The target was an Rhs family protein from Aeropyrum, possibly a single domain of it.

Target sequence: MPGEWLVSDRLQSIKEELKGLEPFSGYVWPLVRAAEKALEEGDVEAAEWLALIAEIRASYARHRAETSRRGRRF

Starting nanobody, numbered sequentially along the chain: QVQLVESGGGLVQAGGSLRLSCAVSGRIDDDTLVGWFRQAPGKEREFVATIVWLEGVTLYADSVKGRFTISRDTAKNMVFLQMNSLKIEDTALYYCAVRSIVASSGIYRAEYWKYWGQGTQVTVSS

In silico complex, binder last:
Amino acid sequence: MPGEWLVSDRLQSIKEELKGLEPFSGYVWPLVRAAEKALEEGDVEAAEWLALIAEIRASYARHRAETSRRGRRF
Amino acid sequence: QVQLVESGGGLVQAGGSLRLSCAVSGRIDDDTLVGWFRQAPGKEREFVATIVWLEGVTLYADSVKGRFTISRDTAKNMVFLQMNSLKIEDTALYYCAVRSIVASSGIYRAEYWKYWGQGTQVTVSS
């Protein structure tokens, strides 16, 4: 299924980004795992939806990481 | 423990509108999904829509896309289903339900939703 490949690629990209966002990415990982499970079960629509939510949470984690670097001082 | 109370059902003419409410009590966390299912006589419960409590992201069954809108009010712990352009086929008992987004897959499958309200009847007449 073409959609399965696209979602799998999105999830891999998210996972690579999350590794660089520790410790701020911890609450994103459960959504990534849930999306992967949906793909294993062939539920592409659910996997796409869960990946969307994971991306939203990843964007918040990225913002927190950036804010921590800029606000970092004594 | 979560408790759900639906309201707002009634009789409405085809093409009309109706707004359902679901009062949610108990613990609601970042991973909570609140959803609507419906059950017509002699049929199984059918997924209608869900909203992610934290992000407000929505998902709709194809049969209601463009006609129904799910929303939530986090200050009042309420979820709503605005139903427009109602059809006779929308006649059903409508249930509010809750599950975790990170539980097993099967978002559309009623057996994976943990807490349920009593239902509110929507009847669409010609």

All structures and outcomes here were computed rather than measured, with each effect derived by comparing predicted interfaces.

Modeling suggested that, upon swapping leucine 59 to threonine in CDR2, the binder lost affinity. Threonine still lay against the target's Trp49, but the binder's neighboring Thr58 lost its backbone hydrogen bond to that residue. The shorter, more polar side chain probably supported this stretch less well.

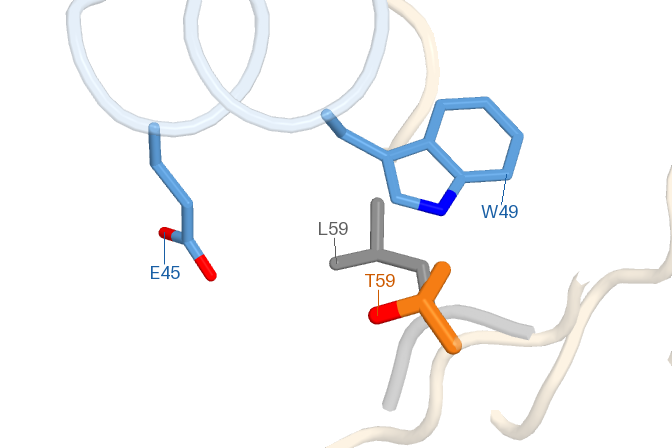
Leucine 59 to threonine near target Glu45 and Trp49, with the old side chain gray, the new one orange and target residues blue. In every panel, a dashed line is a polar contact in that particular model; the description keeps to bonds found in a majority of the models.

With valine 57 to tyrosine in CDR2, predicted binding fell below that of the incumbent, still the starting nanobody. Valine had rested on the target's Trp49 and Ile53, whereas tyrosine met Ile56 instead, and the binder's Ile101 also left Ile53. The ring may have been too large for valine's place.

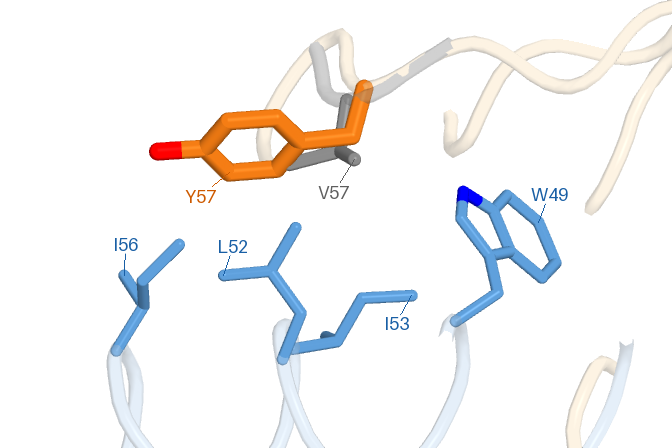
Valine 57 to tyrosine, with target Trp49, Leu52, Ile53 and Ile56.

According to the prediction, the valine 52 to histidine design bound worse than the incumbent. Histidine kept this CDR2 position's contacts with the target's Trp49 and Ile53. However, the binder's Glu55 gave up its salt bridge to target Arg57 for contacts with Ile56 and Tyr60, apparently a poor trade.

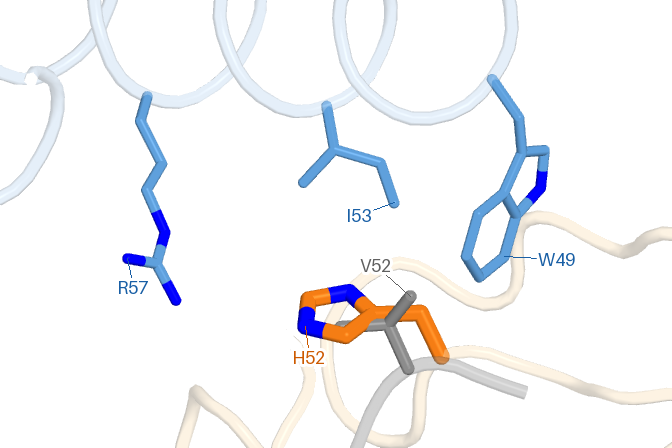
Valine 52 to histidine, with target Trp49, Ile53 and Arg57.

Swapping valine 57 to serine loosened the binder's modeled hold. Serine kept the target's Ile53 but lost Trp49, and a new salt bridge from framework Lys65 to target Glu45 did not make up the difference. Together with the tyrosine result, this suggested that position 57 suited a compact hydrophobic side chain.

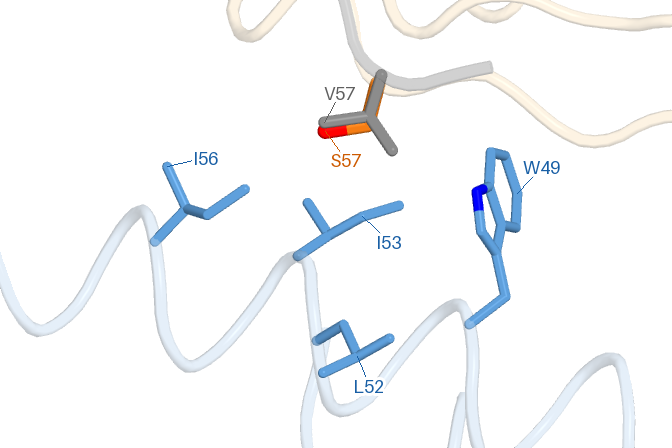
Valine 57 to serine, with target Trp49, Leu52, Ile53 and Ile56.

Upon swapping glutamate 55 to glutamine in CDR2, the binder lost predicted affinity. Glutamate had formed a salt bridge with the target's Arg57, while glutamine only grazed Ile53, Ile56 and Arg57. Since the side chains are similar in size, the missing negative charge was the likely cause.

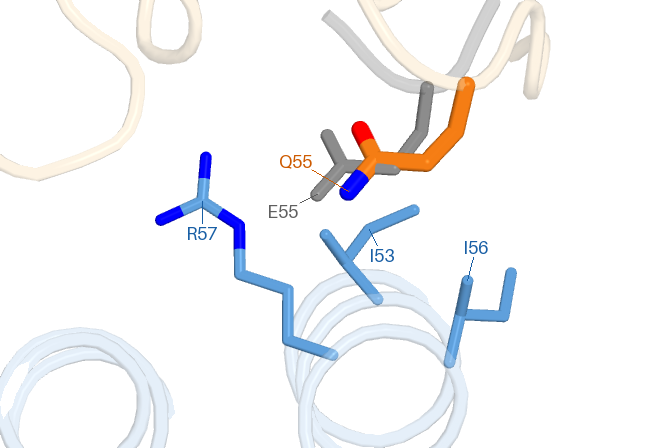
Glutamate 55 to glutamine, with target Ile53, Ile56 and Arg57.

With threonine 58 to proline in CDR2, computed binding rose, and this design became the incumbent. Position 58 kept its backbone hydrogen bond to the target's Trp49, and the binder's Val57 replaced its packing on Trp49 with a backbone hydrogen bond. Binder Glu55 and Leu59 reached target Ile53 and Glu45, respectively, though CDR3 lost some contact with both. Proline restricts backbone motion and may have steadied CDR2 in a favorable shape.

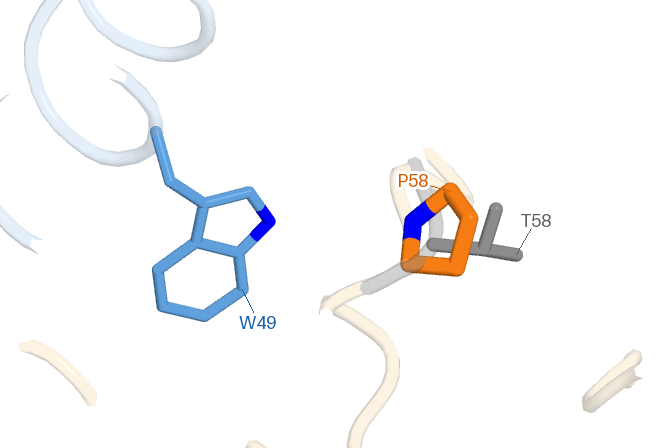
Threonine 58 to proline beside target Trp49.

The design combining glutamate 55 to aspartate with tyrosine 108 to histidine in CDR3 was predicted to bind about as well as the incumbent, which stayed. Aspartate preserved the salt bridge to the target's Arg57, although the binder's Asp30 lost its backbone hydrogen bond there. Histidine, like tyrosine, only brushed the target around Asp43. The result fit the idea that charge mattered more than length at 55.

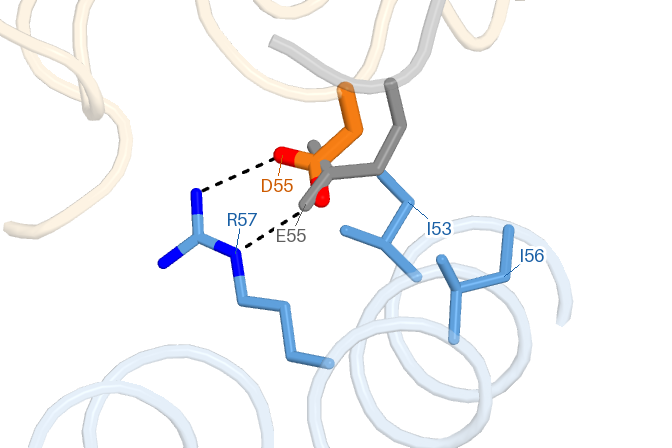
Glutamate 55 to aspartate, with target Ile53, Ile56 and Arg57.

Swapping serine 104 to arginine in CDR3 left the modeled hold about as it was, and the swap was not kept. Serine had only skimmed the target's Lys37, and arginine found no lasting partner. The binder's Tyr108 gained packing and a hydrogen bond with target Asp43, to no evident benefit.

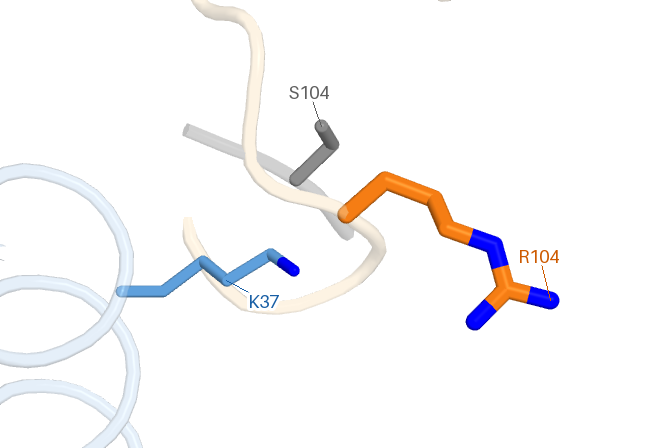
Serine 104 to arginine near target Lys37.

Modeling suggested that, upon swapping leucine 33 to isoleucine in CDR1 and valine 102 to aspartate in CDR3, the binder gained affinity. Both swaps entered the incumbent. Isoleucine lay against the target's Trp49 as leucine had, while aspartate left valine's contact with Pro30 and just brushed Ale34's place on the helix. These contacts did not explain the gain, and neither swap was tested alone.

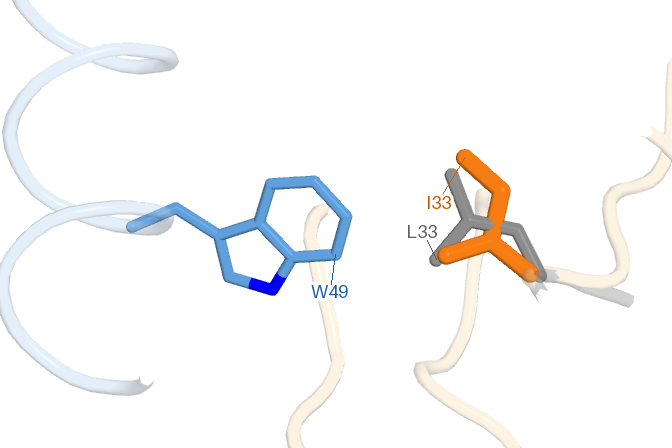
Leucine 33 to isoleucine beside target Trp49.

With aspartate 102 to threonine and tyrosine 108 to phenylalanine in place, predicted binding stayed about level, and the incumbent remained. Threonine restored contact with the target's Pro30, and phenylalanine sat on Ala46 as tyrosine had, while the binder's Ser105 came away from target Lys37 and Ala38. Neither the charge at 102 nor the hydroxyl at 108 appeared essential, though opposing effects could have canceled.

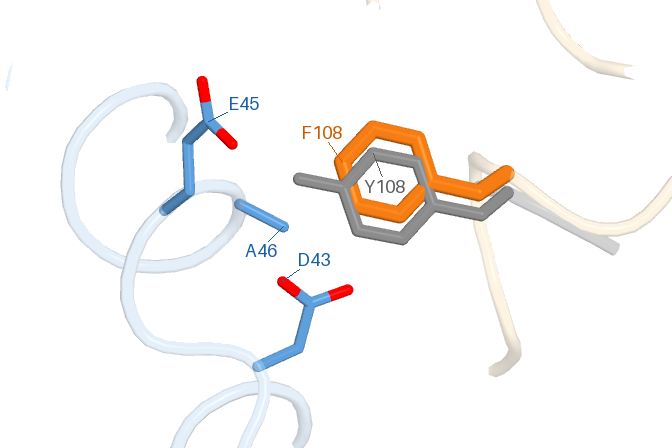
Tyrosine 108 to phenylalanine, with target Asp43, Glu45 and Ala46.

According to the prediction, the glutamate 55 to tyrosine design bound worse than the incumbent. The ring spread across the target's Ile53, Ile56, Arg57 and Tyr60, but the salt bridge vanished and the binder's Val57 lost Ile53. Broader contact seemed no substitute for an acid facing the arginine.

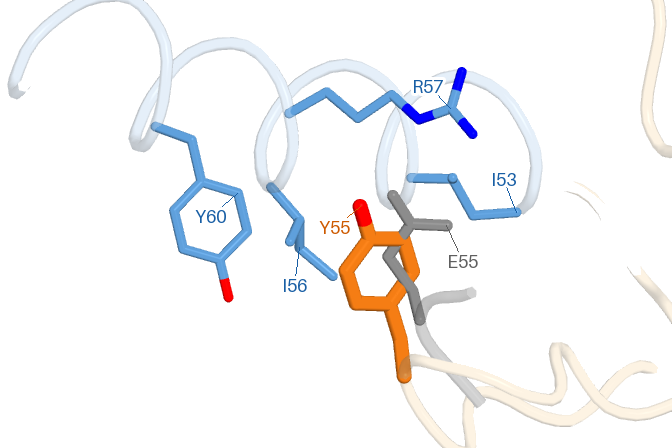
Glutamate 55 to tyrosine, with target Ile53, Ile56, Arg57 and Tyr60.

Swapping leucine 59 to valine left the predicted hold far looser than the incumbent's. Valine still met the target's Glu45 and Trp49, and the binder's Ser105 lost target Lys37, too little change to explain so large a drop. Valine and threonine are both shorter than leucine and branch next to the backbone, so leucine's reach or shape probably mattered.

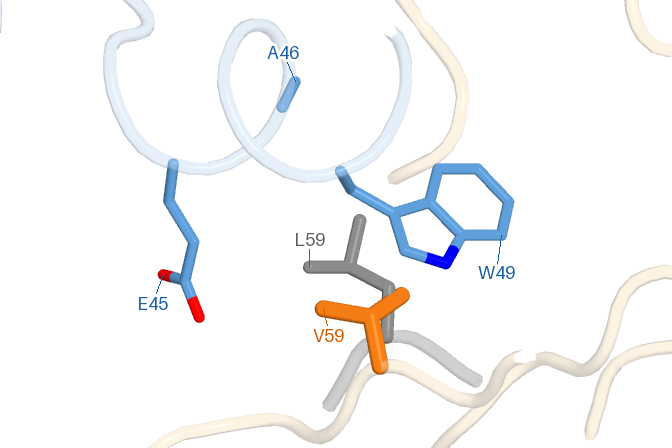
Leucine 59 to valine, with target Glu45, Ala46 and Trp49.

Upon swapping isoleucine 101 to arginine in CDR3, the binder lost a great deal of modeled affinity. Isoleucine had nestled against the target's Leu31 and Leu50. Arginine made no steady contact, and the binder's Tyr108 slipped off target Ala46. A long, charged side chain was presumably a poor match for this hydrophobic patch.

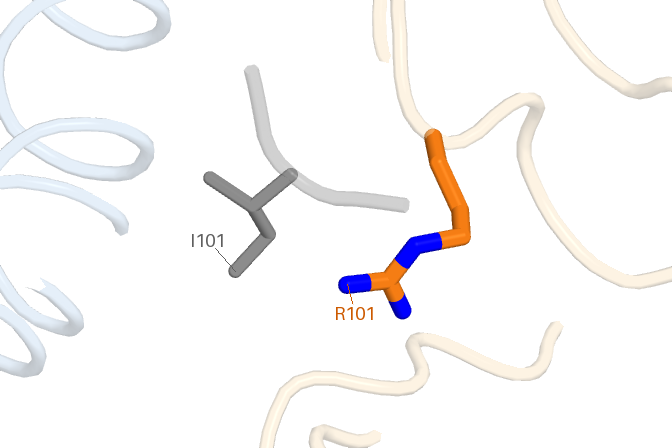
Isoleucine 101 to arginine, with the old binder laid onto the new pose and no target residue close enough to draw.

With serine 105 to glycine in CDR3, predicted binding rose, making this design the incumbent. Serine had touched the target's Lys37 and Ala38 and hydrogen-bonded to Glu41, whereas glycine made only glancing contact. The binder's Gly106 now bonded to Glu41 through its backbone, and Leu59 reached target Ala46. Glycine's flexibility may have let the loop settle more favorably.

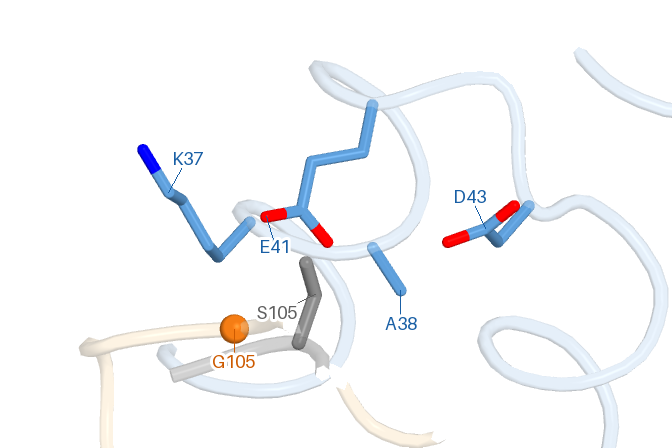
Serine 105 to glycine, with target Lys37, Ala38, Glu41 and Asp43.

The design pairing serine 104 to arginine with glycine 105 to proline was predicted to bind far worse than the incumbent. Arginine again found no partner. Proline pressed on the target's Lys37, Ala38 and Glu41, but the binder lost the Gly106 hydrogen bond to Glu41 and the Tyr108 hydrogen bond to the target's Ala46 backbone. Proline's rigidity was a plausible cause, but arginine had been tolerated only beside Ser105 and could have contributed.

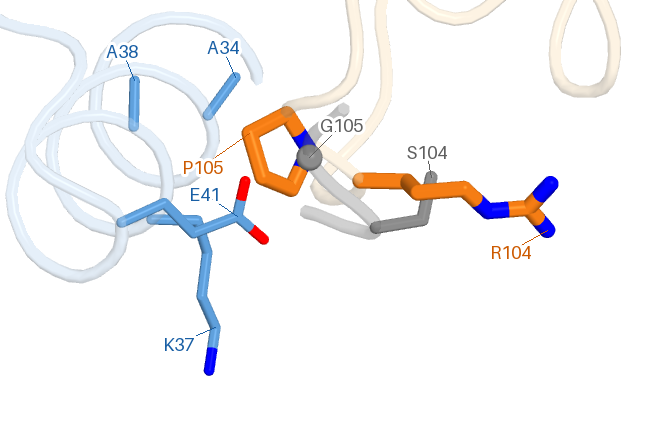
Glycine 105 to proline and serine 104 to arginine, with target Ala34, Lys37, Ala38 and Glu41.

Swapping aspartate 30 to asparagine in CDR1 left the computed hold essentially unchanged, so the incumbent stood. Both residues made a backbone hydrogen bond with the target's Arg57, which probably explained why the charge was dispensable here.

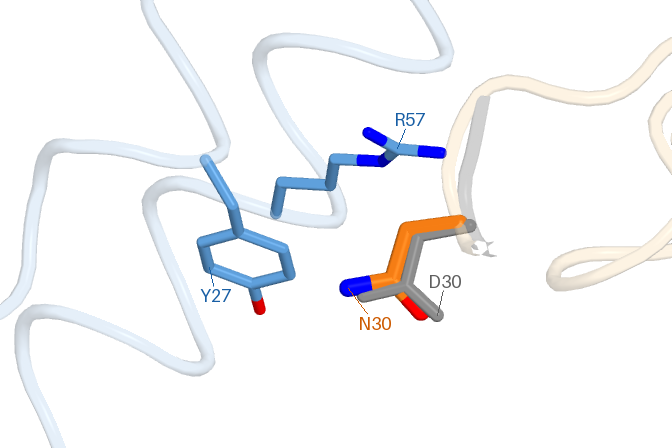
Aspartate 30 to asparagine, with target Tyr27 and Arg57.

Modeling suggested that, upon swapping serine 104 to leucine, the binder lost affinity. Serine had lightly touched the target's Lys37 and Glu41, while leucine held no contact, and the hydrogen bonds from binder Gly106 and Tyr108 again disappeared. Since arginine had been neutral earlier, bulk at 104 may have become costly only once the loop carried Gly105.

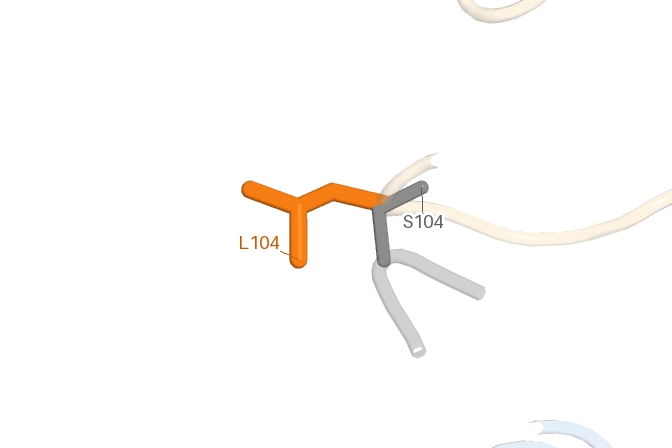
Serine 104 to leucine, with no target residue close enough to draw.

With isoleucine 101 to methionine and isoleucine 107 to tyrosine in CDR3, predicted binding fell far below the incumbent's. Methionine added the target's Ile53 to Leu31 and Leu50, and tyrosine added Leu50 to Trp49. Yet the backbone hydrogen bonds from binder Pro58 to Trp49 and from Gly106 to Glu41 were lost. The larger side chains may have pushed the loops out of position, though their separate effects were unknown.

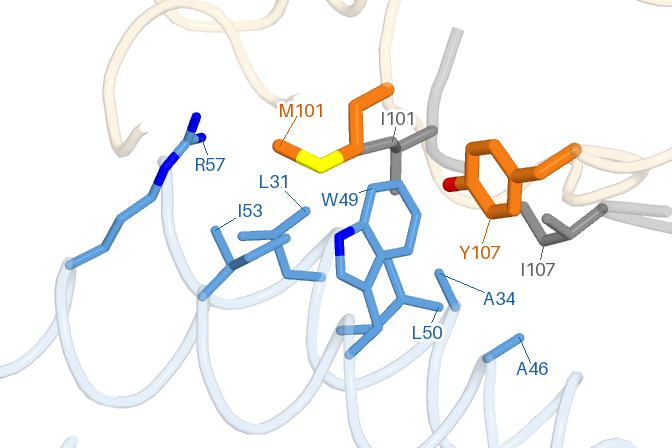
Isoleucine 101 to methionine and isoleucine 107 to tyrosine, with target residues including Leu31, Trp49, Leu50 and Ile53.

The best design overall carried leucine 33 to isoleucine, threonine 58 to proline, valine 102 to aspartate and serine 105 to glycine. It was predicted, with a confidently modeled interface, to bind far better than the starting nanobody.

Final sequence: QVQLVESGGGLVQAGGSLRLSCAVSGRIDDDTIVGWFRQAPGKEREFVATIVWLEGVPLYADSVKGRFTISRDTAKNMVFLQMNSLKIEDTALYYCAVRSIDASGGIYRAEYWKYWGQGTQVTVSS

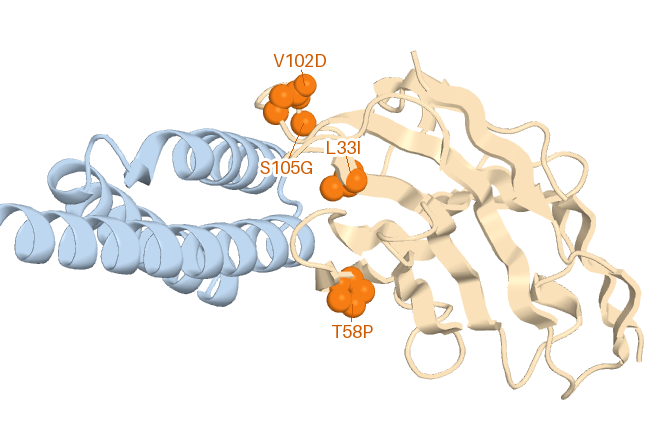
The final complex, with the target pale blue, the binder pale orange and the side chains that differ from the start as orange spheres.

The predictions favored a binder built around the hydrophobic helical surface at the target's Trp49. Binder Ile33, Thr50, Val52, Leu59 and Ile107 surrounded that tryptophan, with Val57 and Pro58 hydrogen-bonding to it through their backbone. The preferred side chains were valine at 52 and 57 against target Ile53, leucine at 59, and isoleucine at 101 against target Leu31 and Leu50. At the edges, the models favored an acid at 55 for target Arg57, which binder Asp31 also paired with, and small residues at 104 and 105 that let the Gly106 backbone reach target Glu41. Positions 30, 102 and 108 appeared more forgiving. The predictions argued against removing the charge at 55, shortening 59, placing arginine at 101, and adding bulk around Trp49 or beside Gly105, since extra packing did not pay when it came with the loss of a salt bridge or backbone hydrogen bonds.